Target, the exodeoxyribonuclease 7 small subunit from Cyanobacteriota (possibly one domain of it): MPRGKSNPSKDWSYEEKVGEIEKIISRIETGELDLQQVFTEFATAVDFLHECEQFLLQKQQQVDLLIEKLEDD

Starting design, an 82-residue minibinder: MSEEEEERRLKSIIVRLIRRLLRIVLRALSSGEDNAEEEVQDVVKDLKSRDGVDDEEAQEAFDFIAKPVLKVLRRRRKKKKR

The site was a largely helical surface, with a hydrophobic stretch that included target Ile25, Ile28, Leu35, Phe39, Phe42 and Leu49, bordered by target Glu29, His50 and Glu53. The binder met it with helices 1 and 3. All structures and effects on binding described here were computed, and none was tested experimentally. Each step introduced mutations into the incumbent, the best binder design up to that point.

In step 1, swapping in K79M left predicted binding about the same. Neither lysine nor methionine at this helix 3 position made a persistent contact with the target, and the starting design remained the incumbent.

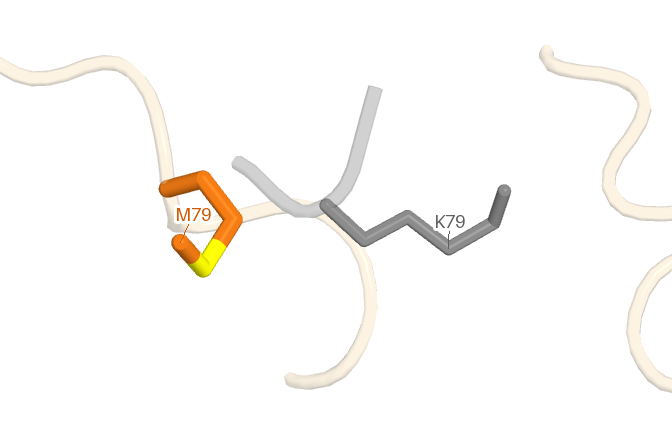
K79M, with the old side chain in gray overlaid on the new in orange; target residues, blue in other close-ups, are too distant to appear. Here and below, any dashes link polar atoms that lie close in one sampled model; some don't hold up in repeat predictions, and the text doesn't count them.

In step 2, the computed binding call for R23L+V25M+L29D was a large loss. The original helix 1 residues had rested on target Ile25, Leu49 and Glu53, respectively, and the variant could not be placed reliably. An aspartate facing target Glu53 may have been repelled, although its effect was not isolated.

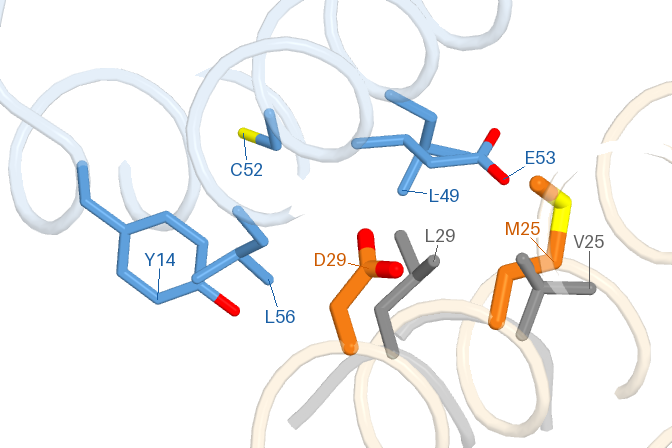
L29D and V25M with target Tyr14, Leu49, Cys52, Glu53 and Leu56.

Given S30I+V72Q+R75L in step 3, binding was expected to diminish. Binder Ile30 could not keep the serine's hydrogen bond to target Tyr14. Binder Gln72 took over the bond to target His50 from binder Arg75, but gave up the valine's contacts with target Leu49 and Glu53. The exchange may not have repaid the lost packing.

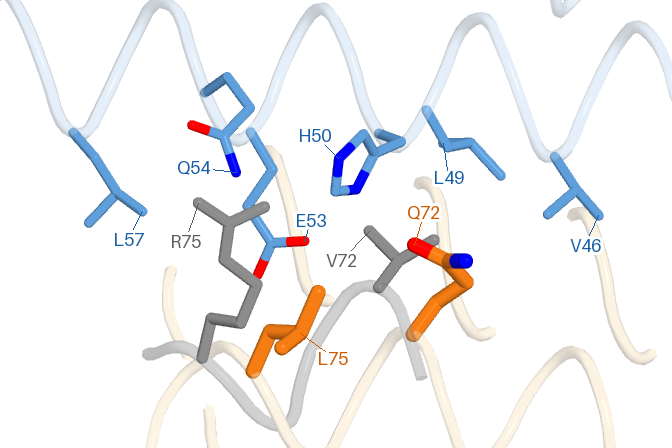
V72Q and R75L near target Leu49, His50 and Glu53.

Following L22D in step 4, predicted binding was sharply reduced. Binder Leu22 had sat among target Ile25, Phe42 and Ala45, in the middle of the hydrophobic surface, and no dependable complex emerged with aspartate. The likely cause was the cost of stripping water from a carboxylate where no polar partner could replace it.

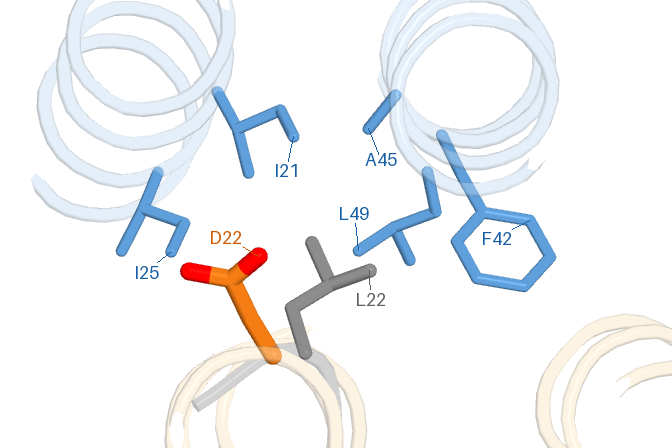
L22D superposed on the earlier pose, with target Ile21, Ile25, Phe42, Ala45 and Leu49.

With E7P+V25I+R75E in step 5, modelled binding went down. Binder Pro7 lost a faint contact with target Leu35, while binder Ile25 still met target Leu49. Binder Glu75 lacked the arginine's hydrogen bond to target His50 and brought negative charge near target Glu53. Elsewhere, the bond from binder Ser30 to target Tyr14 disappeared. Repulsion, or proline's disturbance of helix 1, could have contributed.

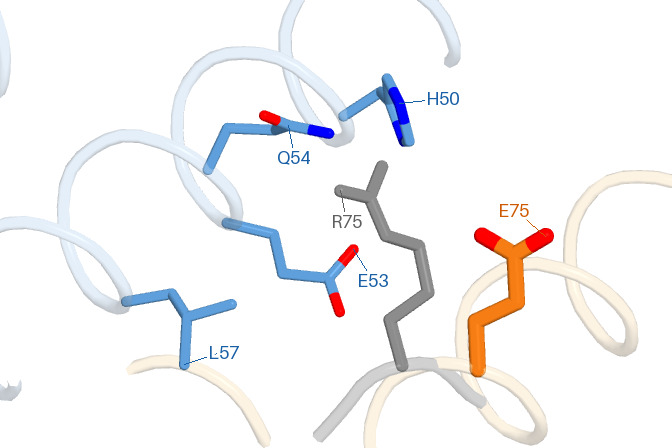
R75E beside target His50, Glu53, Gln54 and Leu57.

With V25I introduced alone in step 6, predicted affinity fell. Binder Val25 had lain against target Leu49, and the variant's placement was uncertain. Isoleucine may therefore have contributed to the previous loss, but because it had kept that contact in step 5, the contacts offered no clear explanation.

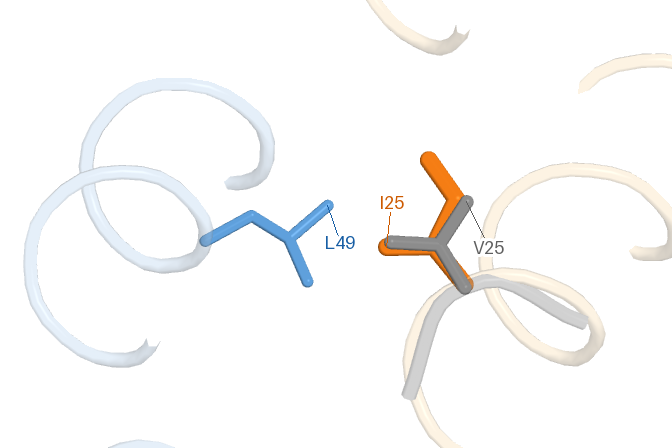
V25I next to target Leu49.

In step 7, swapping in R19A gave a stronger predicted binder. Binder Arg19, on helix 1, had contacted target Ile25 and formed a salt bridge with target Glu29. Alanine still touched that glutamate, and binder Arg23, one turn along, took up the salt bridge. The small side chain may have left room for its neighbour to make the pairing. This variant became the incumbent.

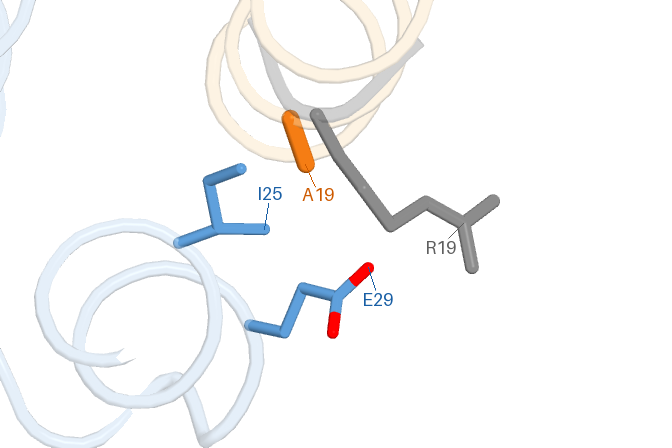
R19A with target Ile25 and Glu29.

In step 8, the computed call for K79R was essentially no change in binding. In the new incumbent, binder Lys79 lay against target Leu57, whereas arginine formed a salt bridge with target Asp64. Peripheral ion pairs compete with water and often add little, which may have applied here. The mutation was not kept at this step.

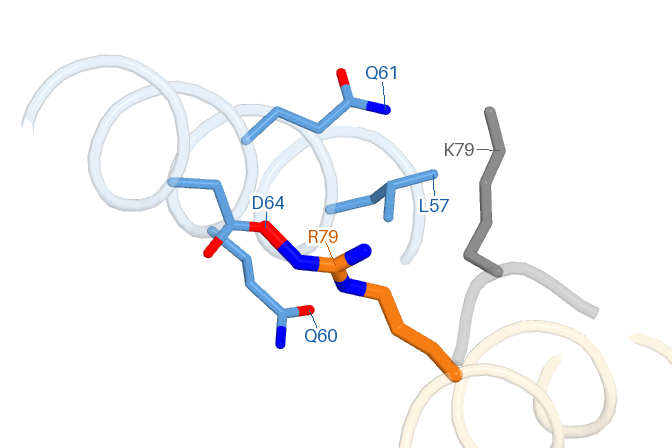
K79R with target Leu57, Gln60, Gln61 and Asp64.

Given L26R+V72A+R75Q in step 9, expected binding was greatly diminished, and the binder found no well-defined position. Binder Leu26 had nestled among target Val18, Ile21 and Leu49, a poor setting for a charge. Binder Val72 had contacted target Leu49, His50 and Glu53, and binder Arg75 had hydrogen-bonded to the same histidine. Both interface helices were altered, so the loss could not be assigned to one mutation.

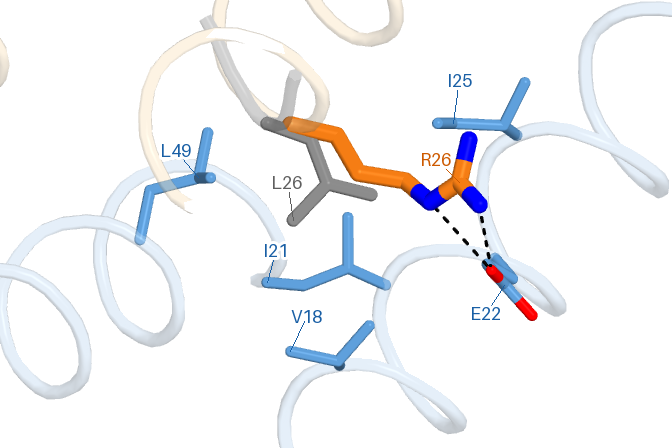
L26R among target Val18, Ile21, Glu22, Ile25 and Leu49.

Following V15F+R75S+K79D in step 10, modelled binding was reduced. Binder Phe15 added target Leu35 to the valine's contacts with target Ile28 and Val38. However, binder Lys11 lost its bond to the backbone of target Leu33, and binder Ile14 left target Phe39, suggesting that the ring displaced its neighbours. On helix 3, binder Ser75 bonded to target Glu53 instead of His50, and binder Asp79 stayed against target Leu57.

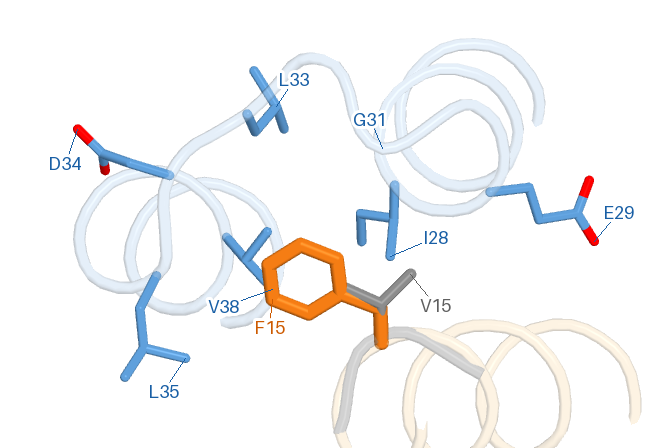
V15F near target Ile28, Leu33, Leu35 and Val38.

With P68E+K71E+K79R in step 11, predicted binding went up. Binder Pro68 had only grazed target Val46 in the incumbent, whereas glutamate lay against both target Phe42 and Val46, and binder Phe64 also reached that phenylalanine. Binder Glu71 gained a faint contact with target His50, and binder Arg79 kept the lysine's contact with target Leu57. Since K79R alone had been neutral, removing proline from helix 3 was a plausible, though unisolated, cause. All three mutations were carried forward.

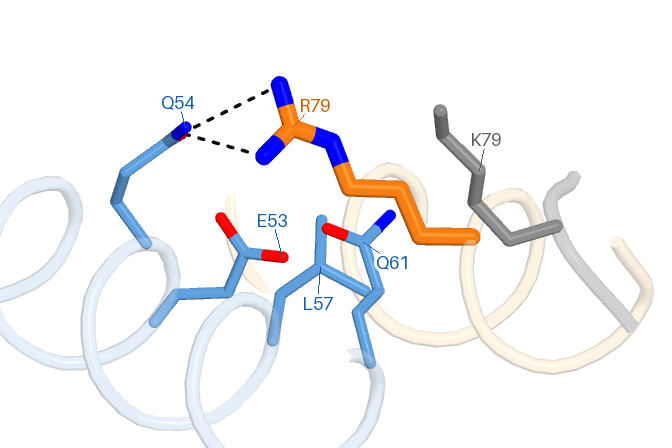
K79R with target Glu53, Gln54, Leu57 and Gln61.

With L10A+K11M+R23A+E71V introduced in step 12, computed affinity fell. Binder Met11 still lay against target Asp34 and Leu35, but could not donate the lysine's hydrogen bonds to the loop backbone at target Gly31 and Leu33. Binder Ala23 forfeited the salt bridge to target Glu29, and binder Ala10 lost a marginal contact with target Leu35. The polar losses probably outweighed the closer fit of binder Val71 against target His50.

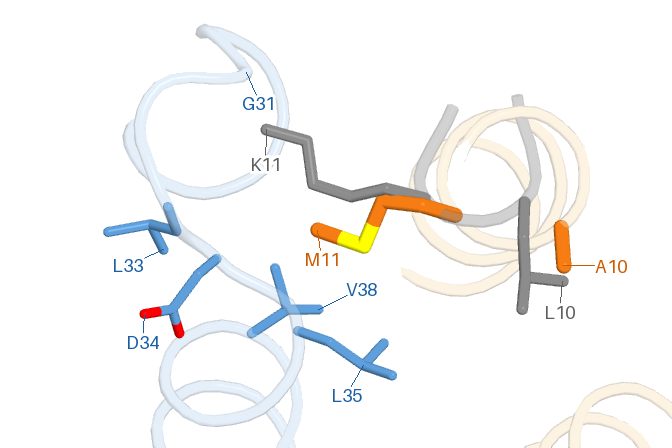
K11M and L10A with target Gly31, Leu33, Asp34, Leu35 and Val38.

In step 13, swapping in K11P+L22I+V72I+R75Y left a weaker predicted binder. Binder Pro11 abandoned the target loop, and binder Ile14 and Ile18 lost hydrophobic contacts, consistent with a distorted helix 1. Binder Ile22 retained target Ile25 and Phe42 but missed target Ala45. Binder Ile72 shifted from target Leu49 and His50 to Val46, and binder Tyr75 found no lasting partner.

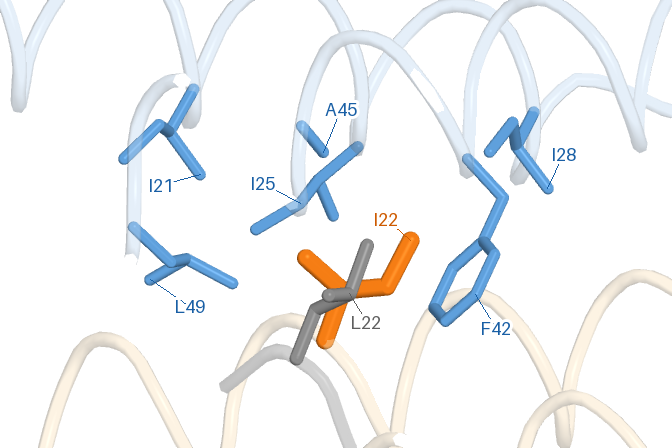
L22I among target Ile25, Ile28, Phe42 and Ala45.

In step 14, the modelled binding call for L26F+V69S+E71Y was a large loss, with no trustworthy arrangement of the complex. Phenylalanine may have been too bulky for the space binder Leu26 filled between target Val18, Ile21 and Leu49. Serine also removed the nonpolar side chain that binder Val69 had presented to target Phe42, while binder Glu71 had only brushed target His50. The effects could not be separated.

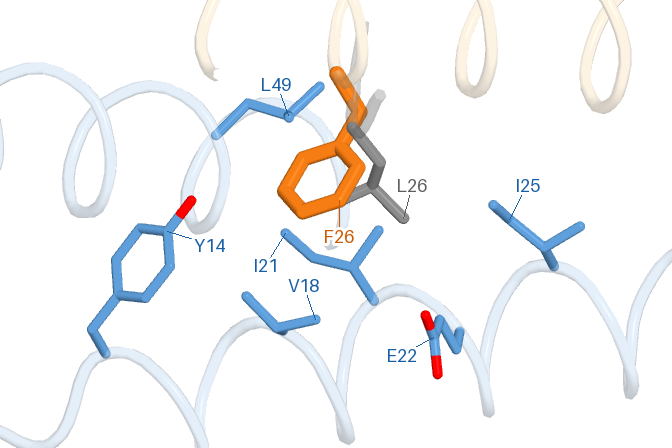
L26F near target Tyr14, Val18, Ile21 and Leu49.

Given I14V in step 15, binding was expected to be about unaltered. Valine preserved the isoleucine's contacts with target Leu35 and Phe39, suggesting that this helix 1 position tolerated a slightly smaller hydrophobic side chain. The incumbent kept its isoleucine.

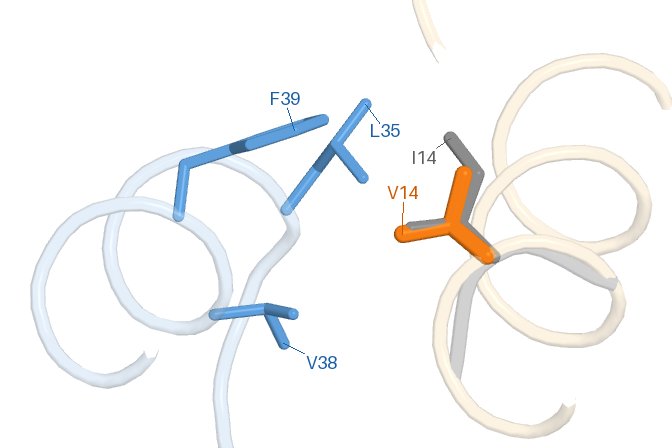
I14V with target Leu35, Val38 and Phe39.

Following V25T+D42R+R75A in step 16, predicted binding was enhanced. Binder Thr25, similar in size to valine, stayed against target Leu49, and binder position 42, on helix 2, had no stable target contact before or after. Binder Arg75 had by then only skimmed target His50, Glu53 and Gln54, and alanine kept a light touch on the glutamate. Binder Arg79 newly reached target Leu56 and Gln60, perhaps aided by the smaller neighbour, although no mutation was tested alone. All three entered the incumbent.

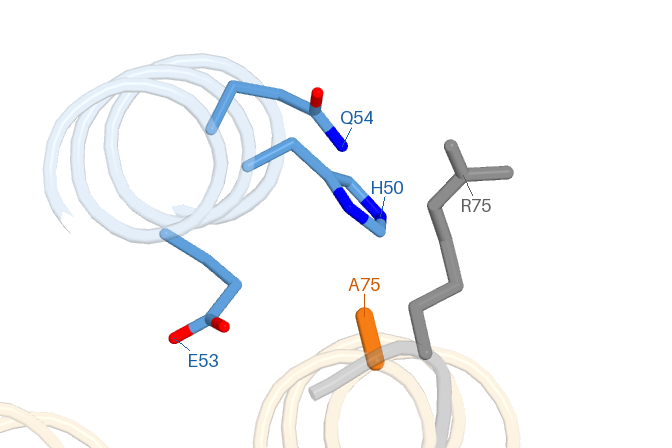
R75A beside target His50, Glu53 and Gln54.

With R16E+I65L+R76V+R82Q in step 17, computed binding went up. Binder Leu65 retained target Phe39 and Phe42, and binder Val76 retained target Glu53. Binder position 16 remained off the interface, and binder Gln82 gained a faint contact with target Gln60. Binder Val15 and Phe64 actually lost some packing, so the contacts did not explain the gain. The four mutations were carried forward.

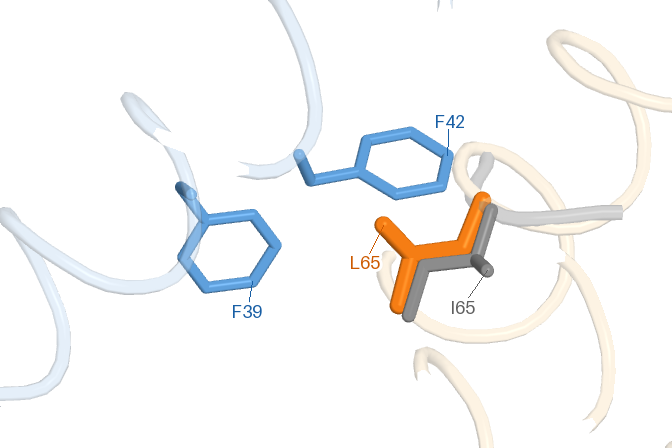
I65L with target Phe39 and Phe42.

With R23Y+V72Q+V76R introduced in step 18, predicted affinity fell steeply. Binder Tyr23 lost the salt bridge to target Glu29 and scarcely reached target Ile25. Binder Gln72 left target His50 and hydrogen-bonded to target Glu53 and the backbone of target Leu49. The restored binder Arg76 only grazed target Glu53, and binder Arg79 lost its contact with target Leu56 and its backbone bond to target Gln60. As in step 3, new hydrogen bonding by the glutamine apparently failed to offset the losses.

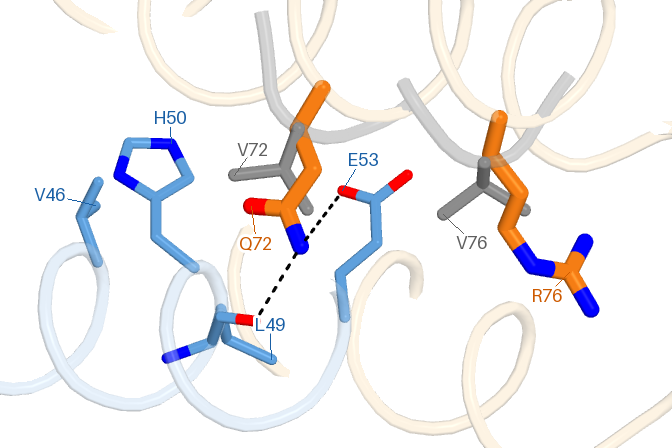
V72Q and V76R with target Val46, Leu49, His50 and Glu53.

The best design overall was the product of step 17: MSEEEEERRLKSIIVELIARLLRITLRALSSGEDNAEEEVQRVVKDLKSRDGVDDEEAQEAFDFLAKEVLEVLRAVRKRKKQ

It carried R16E+R19A+V25T+D42R+I65L+P68E+K71E+R75A+R76V+K79R+R82Q and was predicted to bind far better than the starting design, with a confidently modelled interface.

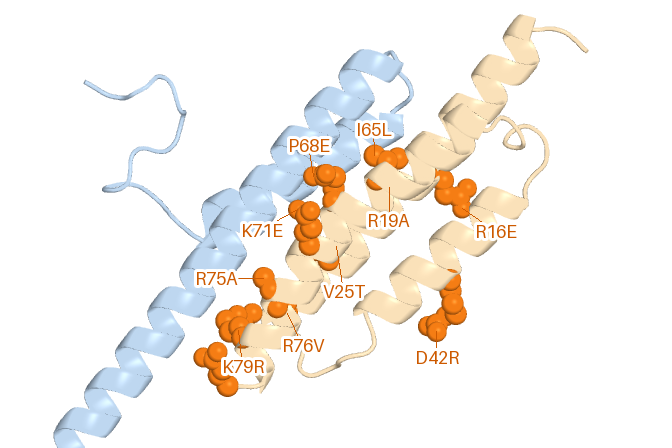
The final complex, with the target in pale blue, the binder in pale orange and side chains that differ from the start as orange spheres.

Overall, the predictions favored an aliphatic face on helix 1. Binder Leu22 sat against target Ile25, Phe42 and Ala45, and binder Leu26 against target Val18, Ile21 and Leu49, supported by binder Val15, Ile18, Leu29 and either isoleucine or valine at position 14. At the polar edge, they favored binder Lys11 bonding to the target loop backbone and binder Arg23 pairing with target Glu29, beside a small binder Ala19. On helix 3, the preferred design covered target Phe42 with binder Leu65, Glu68 and Val69, and target Leu49 and His50 with binder Val72. The compact binder Ala75 and Val76 faced target Glu53, which formed a salt bridge with binder Arg79.

Single mutations argued against aspartate at binder position 22 and isoleucine at 25, where valine or threonine served. Less certainly, because the mutations came in groups, the predictions disfavored charge at binder positions 26 and 29, aromatic bulk at 15 and 26, proline in the interface helices, polar replacements at 69 and 72, and removal of binder Lys11 or Arg23.